Target, a DUF2533 family protein from Paenibacillus (possibly one domain of it): MNVHEAITKHTQKQHAHLERFMELENERELAIEQAVALCAAGLPFNVEPINAATARINSHAQKGISPTRVFVTEEMLREFAKSKR

Starting nanobody (VHH), numbered sequentially along its chain: QVQLVESGGGLVQAGGSLRLSCAASGNIFRIVWAGWYRQTPGSQRELVATINLQYENKAGNTNYVDSVKGRFTISGDNAKNTVYLQMSSLKPEDTAVYYCNLMLSDRLGIRSRFYWGQGTQVTVSS

Predicted structure:
């Protein structure tokens, strides 16, 4: 592997890692939106889809330069749905 | 209601230094991750440096592309809601528009969003 190829692969790997993180974060955001909508409507909601995405994000973060996310409880979601940020 | 203000760009001779700043204002709690990118006309934005502020004072919380290692330093200051890129030993090939990308967390840490700055021009003359 020549120096140019090594530098190109390293840069592309970092970009791909961050792109994959953004995809996983978008999945988590969608799950949050769905859970918040149900919670705000007084309907049964489930935090498990949020936490499944969180687990994938955290597993991904072990391999590179992307951030981690916290696991969410029902209490945390209720508080989030009641408050504006 | 979040605004990013980038500053510190400009014209500098090769071998010189600049310090870029990216300050967040509005309804934010903290910066948890940041990246600096740069772009020349006709090209896609390329990553320059990242910092994971979730792991302050830990080895490996920063990362740099090879072309800037040893010359650029990324840092963050949540007391000022600001991220910096210290650029030293600048070369003409560092000429680009530099963009900050900040991941800002809410108070509970449940939701975070990415924001992009509008860019600041850095021009390095030979």
């Amino acid at each position: 592997m020549n120096v140019h190829e090594a530098i190109t692969k390293h840069t592309q790997k970092q970009h791909a890692h961050l792109e994959r993180f953004m995809e996983l974060e978008n999945e988590r955001e969608l799950a949050i939106e769905q859970a918040v909508a149900l919670c705000a409507a007084g309907l049964p909601f489930n935090v498990e889809p949020i936490n499944a995405a969180t687990a994938r994000i955290n597993s991904h973060a072990q391999k590179g330069i992307s951030p981690t996310r916290v696991f969410v409880t029902e209490e945390m979601l209720r508080e989030f749905a009641k408050s504006k940020r | 209601q979040v605004q990013l203000v980038e500053s510190g760009g400009g014209l500098v001779q090769a071998g010189g230094s600049l310090r870029l700043s990216c300050a967040a204002s509005g309804n934010i709690f903290r910066i948890v991750w940041a990246g600096w990118y740069r772009q020349t006309p006709g090209s896609q934005r390329e990553l320059v440096a990242t910092i994971n502020l979730q792991y302050e004072n830990k080895a490996g919380n920063t990362n740099y592309v090879d072309s800037v290692k040893g010359r650029f330093t990324i840092s963050g200051d949540n007391a000022k809601n600001t991220v910096y890129l210290q650029m030293s030993s600048l070369k003409p090939e560092d000429t680009a528009v530099y963009y900050c990308n900040l991941m800002l967390s809410d108070r509970l840490g449940i939701r975070s969003r990415f924001y992009w700055g509008q860019g600041t021009q850095v021009t390095v003359s030979s």

The site comprised a helical stretch of the target from I7 to I32, a loop from I65 to V72, and a further helix bearing M76, E79 and F80. The nanobody's CDR1, CDR2 and framework lay against target Q14, H15, L18 and the loop around P67, while CDR3 reached from target F21 past R69 to F80. All structures were modeled, so every effect on binding described here is a prediction, not a measurement.

The first variant carried R111→G in CDR3, where the arginine had lain against target E29 and F80 and formed a salt bridge with E29. Computed binding went down. The glycine made a backbone hydrogen bond to target R69, but the salt bridge was gone, as was a hydrogen bond from binder W33 to the backbone of target I65. Those losses probably outweighed the gains in this background.

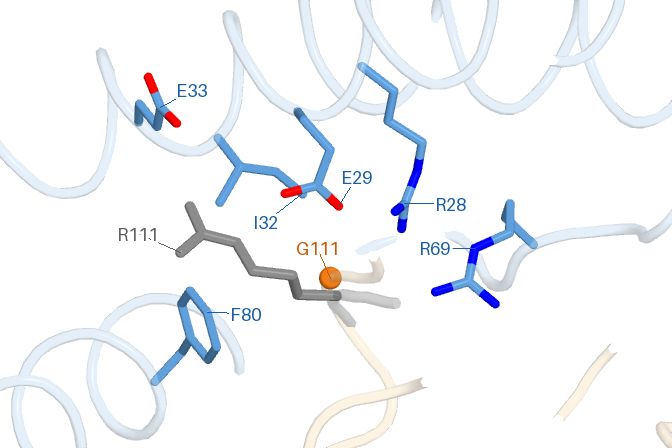
R111→G near target E29, R69 and F80, with the old side chain in gray, the new one in orange and target residues in blue. Dashes in these pictures mark polar contacts in a single prediction; the text goes by what most predictions agree on, which may be fewer bonds.

D106→V, R107→Y and S112→Y were tried together in CDR3. D106 had grazed target F80, R107 had formed a salt bridge with target E79, and S112 had hydrogen-bonded to target R69. This was a far poorer predicted binder than the starting design. It could not be placed reliably on the target. Trading polar partners for bulky rings may have hurt, but no single substitution could be blamed.

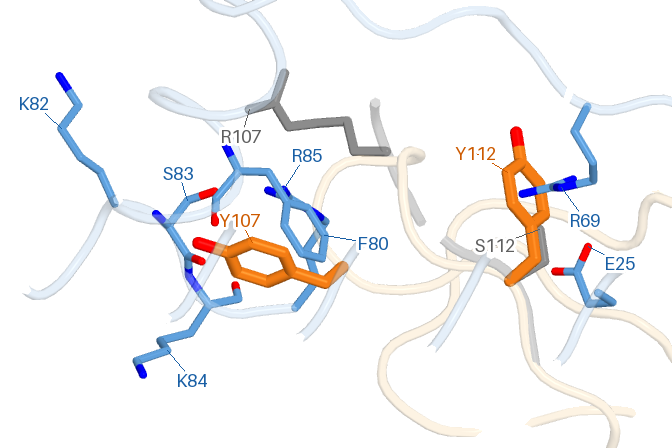
S112→Y and R107→Y superposed on the earlier design's pose, near target E25, R69 and F80.

D106→Y was then made alone, replacing the aspartate at the edge of target F80. Predicted affinity fell sharply. No dependable pose emerged. So light a contact hardly explained the loss, though a large ring may have disturbed the shape of CDR3.

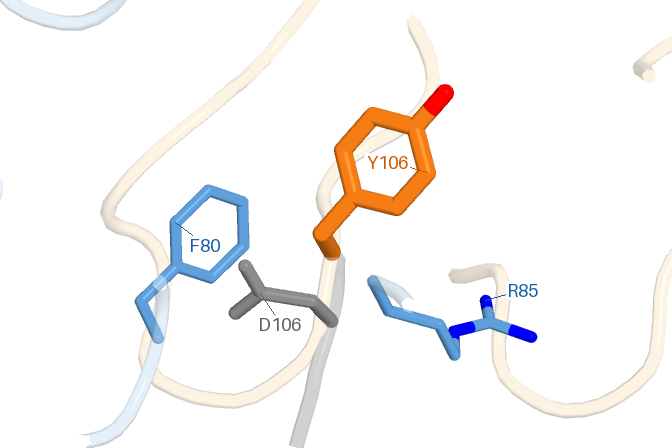
D106→Y beside target F80 and R85.

Another variant combined N27→G in CDR1 with G109→R and R111→N in CDR3. N27 had only brushed target R85, the backbone of G109 had hydrogen-bonded to target R69, and R111 had contacted target E29 and F80. It underperformed badly in silico, and its position on the target was uncertain. An arginine at 109 could have brought both bulk and like charge close to target R69, although its effect was not isolated.

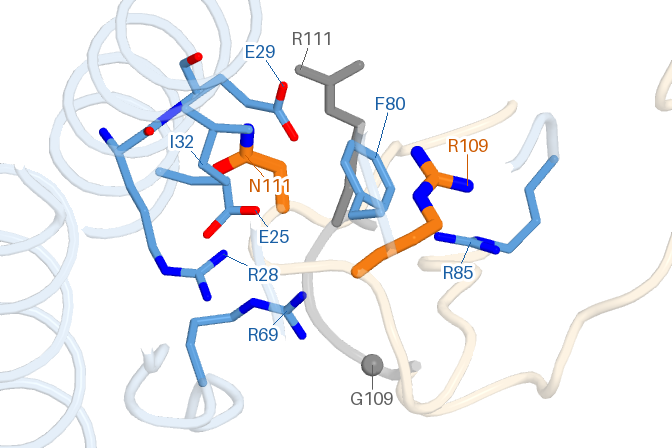
R111→N and G109→R overlaid on the earlier design's pose, near target R28, E29, R69 and F80.

F114→W enlarged a CDR3 ring that had rested against target F21 and M22. Computed binding went up, and this became the working design. The tryptophan kept only the contact with target F21, while binder R111 now sat near the like charge of target K84. The broader ring may have suited F21, but the contacts offered no clear explanation.

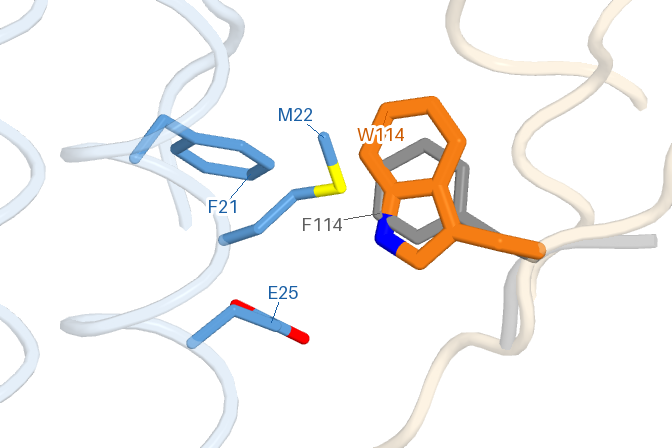
F114→W with target F21, M22 and E25.

W33→L in CDR1 was combined with R111→G and the reversion W114→F. W33 had touched target L18 and P67 and hydrogen-bonded to the backbone of target I65. R111 had paired with target E29, near F80 and K84, and W114 had touched target F21. The variant outperformed the working design in silico and replaced it.

The pose shifted. L33 nestled among target L18, F21 and P67, the G111 backbone bonded to target R69, and F114 met target M22 and E25. Binder V32, M103 and D106 gained contacts, while framework L47 and N63 lost some. This sequence differed from the first variant only by W33→L, so the leucine was what helped when G111 was present. A smaller nonpolar side chain probably let the nanobody settle more closely against this hydrophobic patch.

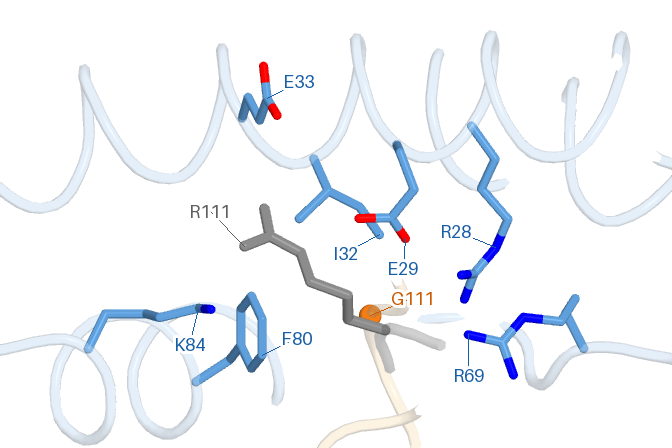
R111→G among target E29, R69, F80 and K84.

Q54→L altered a CDR2 glutamine that had leaned on target P67 and hydrogen-bonded to the backbone of target T68. Predicted affinity fell steeply, and the modeled complex was no longer trustworthy. Leucine is similar in size but has no amide, which suggested that the hydrogen bond helped anchor CDR2 to the target loop.

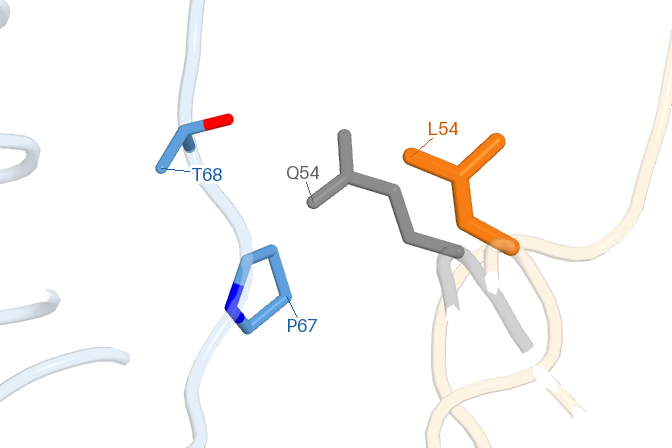
Q54→L placed on the earlier design's pose, beside target P67 and T68.

Y55→R in CDR2 came with I110→V and S112→A in CDR3. Y55 had skimmed target S66 and T68. I110 had lain against target M76 and F80, with backbone bonds to target R28 and R69, and S112 had bonded to target E25 and, through its backbone, E29. Computed binding was essentially unchanged, and the working design stayed. R55 found no lasting partner, and A112 kept only the bond to E29. V110 lost the bond to R69 but touched target I32 and V72 as well as M76 and F80, so a smaller branched side chain appeared acceptable there.

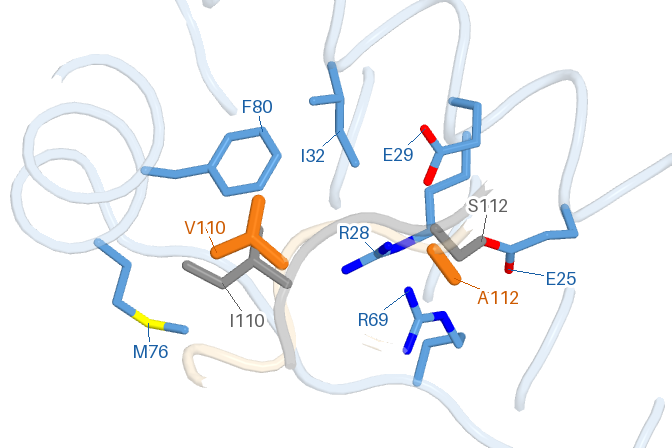
I110→V and S112→A near target E25, R28, E29, I32, M76 and F80.

D106→Y was tried again, now that the aspartate sat more fully against target F80. The result was a much poorer predicted binder. The tyrosine also touched F80, but binder G111 lost its backbone bond to target R69. Both trials of this substitution were consistent with a large ring upsetting the conformation of CDR3.

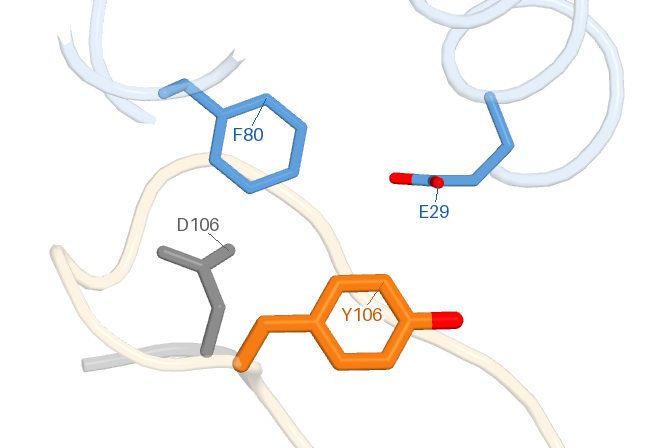
D106→Y near target E29 and F80.

Y55→A, N101→D and I110→F formed the next variant. Y55 had been marginal to target S66 and T68, and N101 in CDR3 to target M22, whereas I110 had engaged target R28, R69, M76 and F80. Computed binding went far down, with no credible pose. Phenylalanine may have been too large for a space that accepted isoleucine and valine, but the other substitutions could also have contributed.

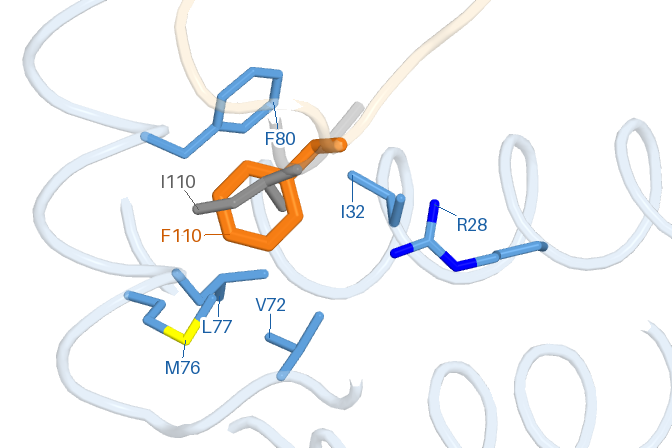
I110→F surrounded by target R28, I32, V72, M76 and F80.

M103→Y, L108→R and S112→T all lay in CDR3. M103 had fitted against target F21, E25 and R69, L108 against target E79 and F80, and S112 had bonded to target E25 and E29. The combination underperformed by a wide margin in silico. Its binding mode was unresolved. Replacing a flexible methionine with a rigid ring, or a nonpolar leucine with a charge, could each have spoiled the fit.

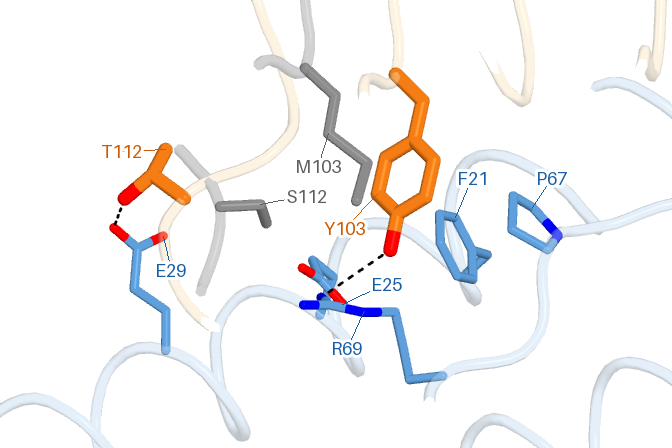
M103→Y and S112→T with target F21, E25, E29, P67 and R69.

K58→E reversed the charge of a CDR2 residue that had no persistent contact with the target. Predicted affinity rose, and the substitution was kept. The glutamate made no regular contact either, so any benefit was presumably indirect, perhaps through overall charge or loop shape.

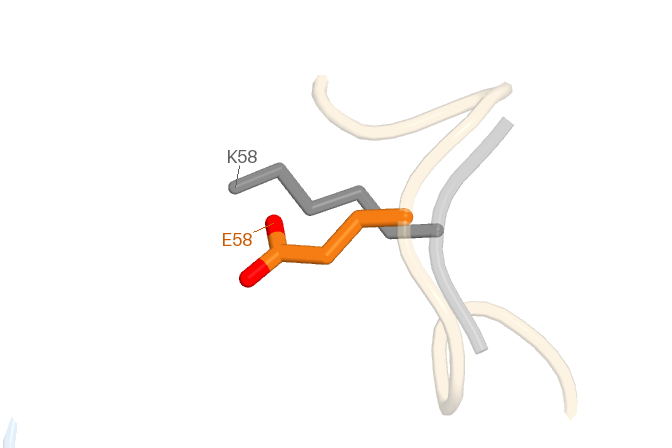
K58→E, with no target residue near enough to be drawn.

S112→A was tested by itself, removing the hydroxyl from a residue bonded to target E25 and, by its backbone, to E29. Predicted affinity held about level, and the serine stayed. Alanine preserved the bond to E29, implying that the one to E25 added little.

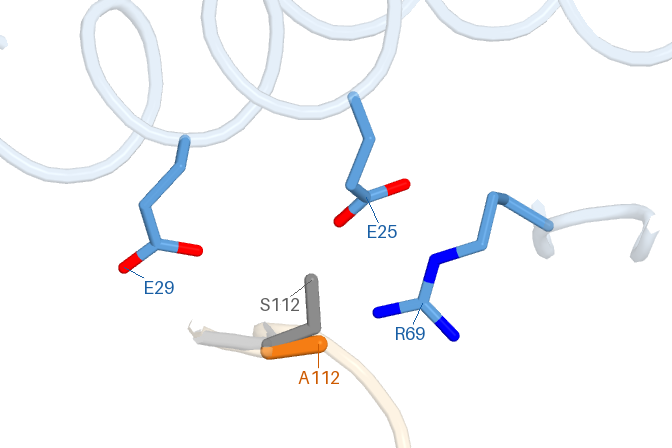
S112→A near target E25, E29 and R69.

S105→T added a methyl group to a CDR3 residue that had not consistently reached the target. This was a better predicted binder and became the working design. The threonine just reached target R69, and binder G109 regained a backbone bond to that arginine, which had lapsed along the way. The branched side chain may have steadied the loop in a shape suited to R69.

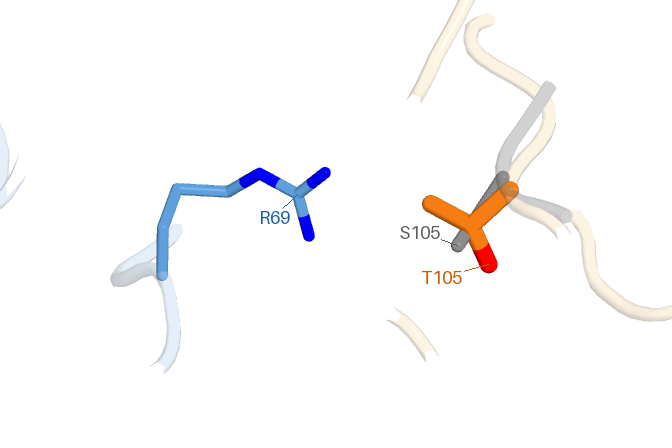
S105→T beside target R69.

L108→S, I110→Y and S112→E were introduced together. L108 had covered target E79 and F80, I110 had met target M76 and F80 while bonding to R28 and R69, and S112 had bonded to target E25 and E29. Computed binding went down heavily, and no convincing complex was obtained. Lost nonpolar contact at 108, crowding at 110 and an acid facing two target glutamates were all plausible causes.

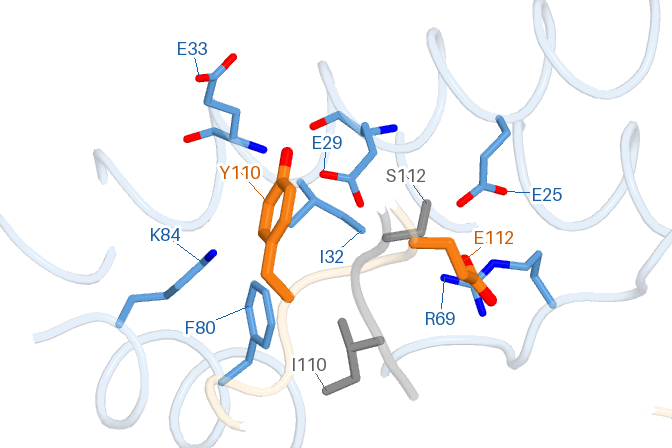
I110→Y and S112→E laid over the earlier design's pose, near target E25, E29, I32, R69 and F80.

L33→H changed the CDR1 leucine seated among target L18, F21 and P67. The variant fell far short of the working design in silico. Histidine retained only P67, and binder G109 lost its bond to target R69. A polar ring probably matched this hydrophobic patch poorly.

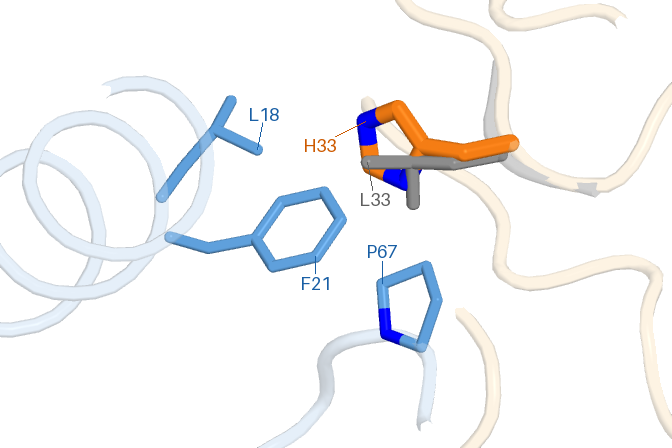
L33→H facing target L18, F21 and P67.

R107→E, G109→H and F114→I were combined in CDR3. R107 no longer had a stable target partner, G109 had bonded through its backbone to target R69, and F114 had spanned target F21, M22 and E25. Predicted affinity fell a long way. E107 stayed out of contact, H109 lost the bond and merely grazed target R28, R69 and V70, and I114 reached only target M22. The changes at 109 and 114 were the likelier causes, though neither was tested alone.

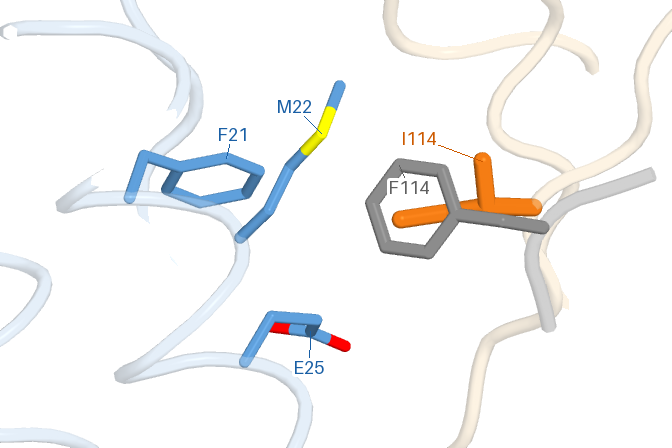
F114→I against target F21, M22 and E25.

Y55→D and N57→G in CDR2 were joined by S112→A. Y55 had by then formed a hydrogen bond to target T68, N57 had no regular contact, and S112 had bonded to target E25 and E29. Computed binding went up, and all three were kept. Neither D55 nor G57 held a contact, and A112 retained its backbone bond to E29. Framework Y37 and L47 gained contacts with target H15 and Q14 respectively, while binder V32 left target P67 and binder N63 lost its hydrogen bond to target Q14. Since S112→A had been neutral alone, the CDR2 pair may have helped by reshaping that loop, but their roles were not separated.

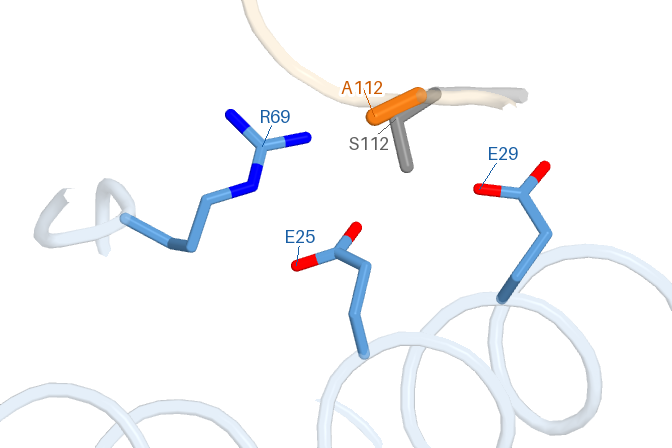
S112→A alongside target E25, E29 and R69.

That variant was the best overall, a far better predicted binder than the starting nanobody, with a confidently modeled interface. It carried W33→L, Y55→D, N57→G, K58→E, S105→T, R111→G and S112→A.

Its sequence: QVQLVESGGGLVQAGGSLRLSCAASGNIFRIVLAGWYRQTPGSQRELVATINLQDEGEAGNTNYVDSVKGRFTISGDNAKNTVYLQMSSLKPEDTAVYYCNLMLTDRLGIGARFYWGQGTQVTVSS

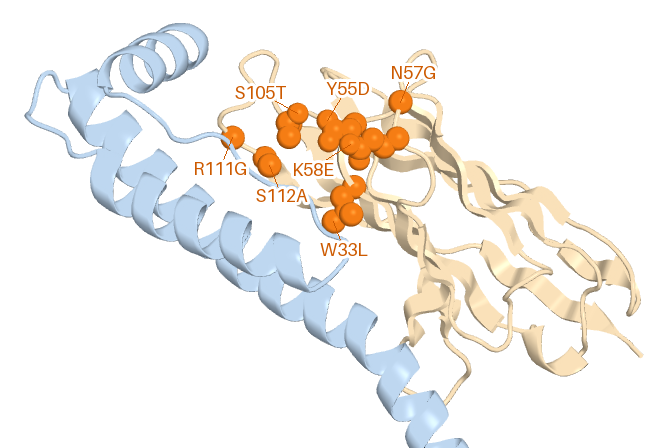
The final complex, with the target in pale blue, the binder in pale orange and side chains that differ from the start as orange spheres.

The predictions favored a nanobody that covered two nonpolar patches and hydrogen-bonded to the target residues between them. Around target F21 and P67, they favored leucine at binder position 33 and an aromatic ring at 114, with M103 alongside. At target M76 and F80, the best design used the aliphatic side chains of L108 and I110, and valine appeared tolerable at 110. The backbone of binder G109, I110 and G111 bonded to target R69, apparently helped by T105, and the amide of Q54 held target T68. Position 112 was well served by alanine or serine, while framework Y37, L47, N63, V65 and D66 lined the target helix from I7 to L18.

The clearest things to avoid, as modeled, were histidine at binder position 33, tyrosine at 106 and leucine in place of Q54. Large side chains at 109 and aromatic rings at 110 also looked risky, though they appeared only in combinations. CDR2 positions 55, 57 and 58 left room for change, and the predictions favored acidic residues or glycine there even without direct contact.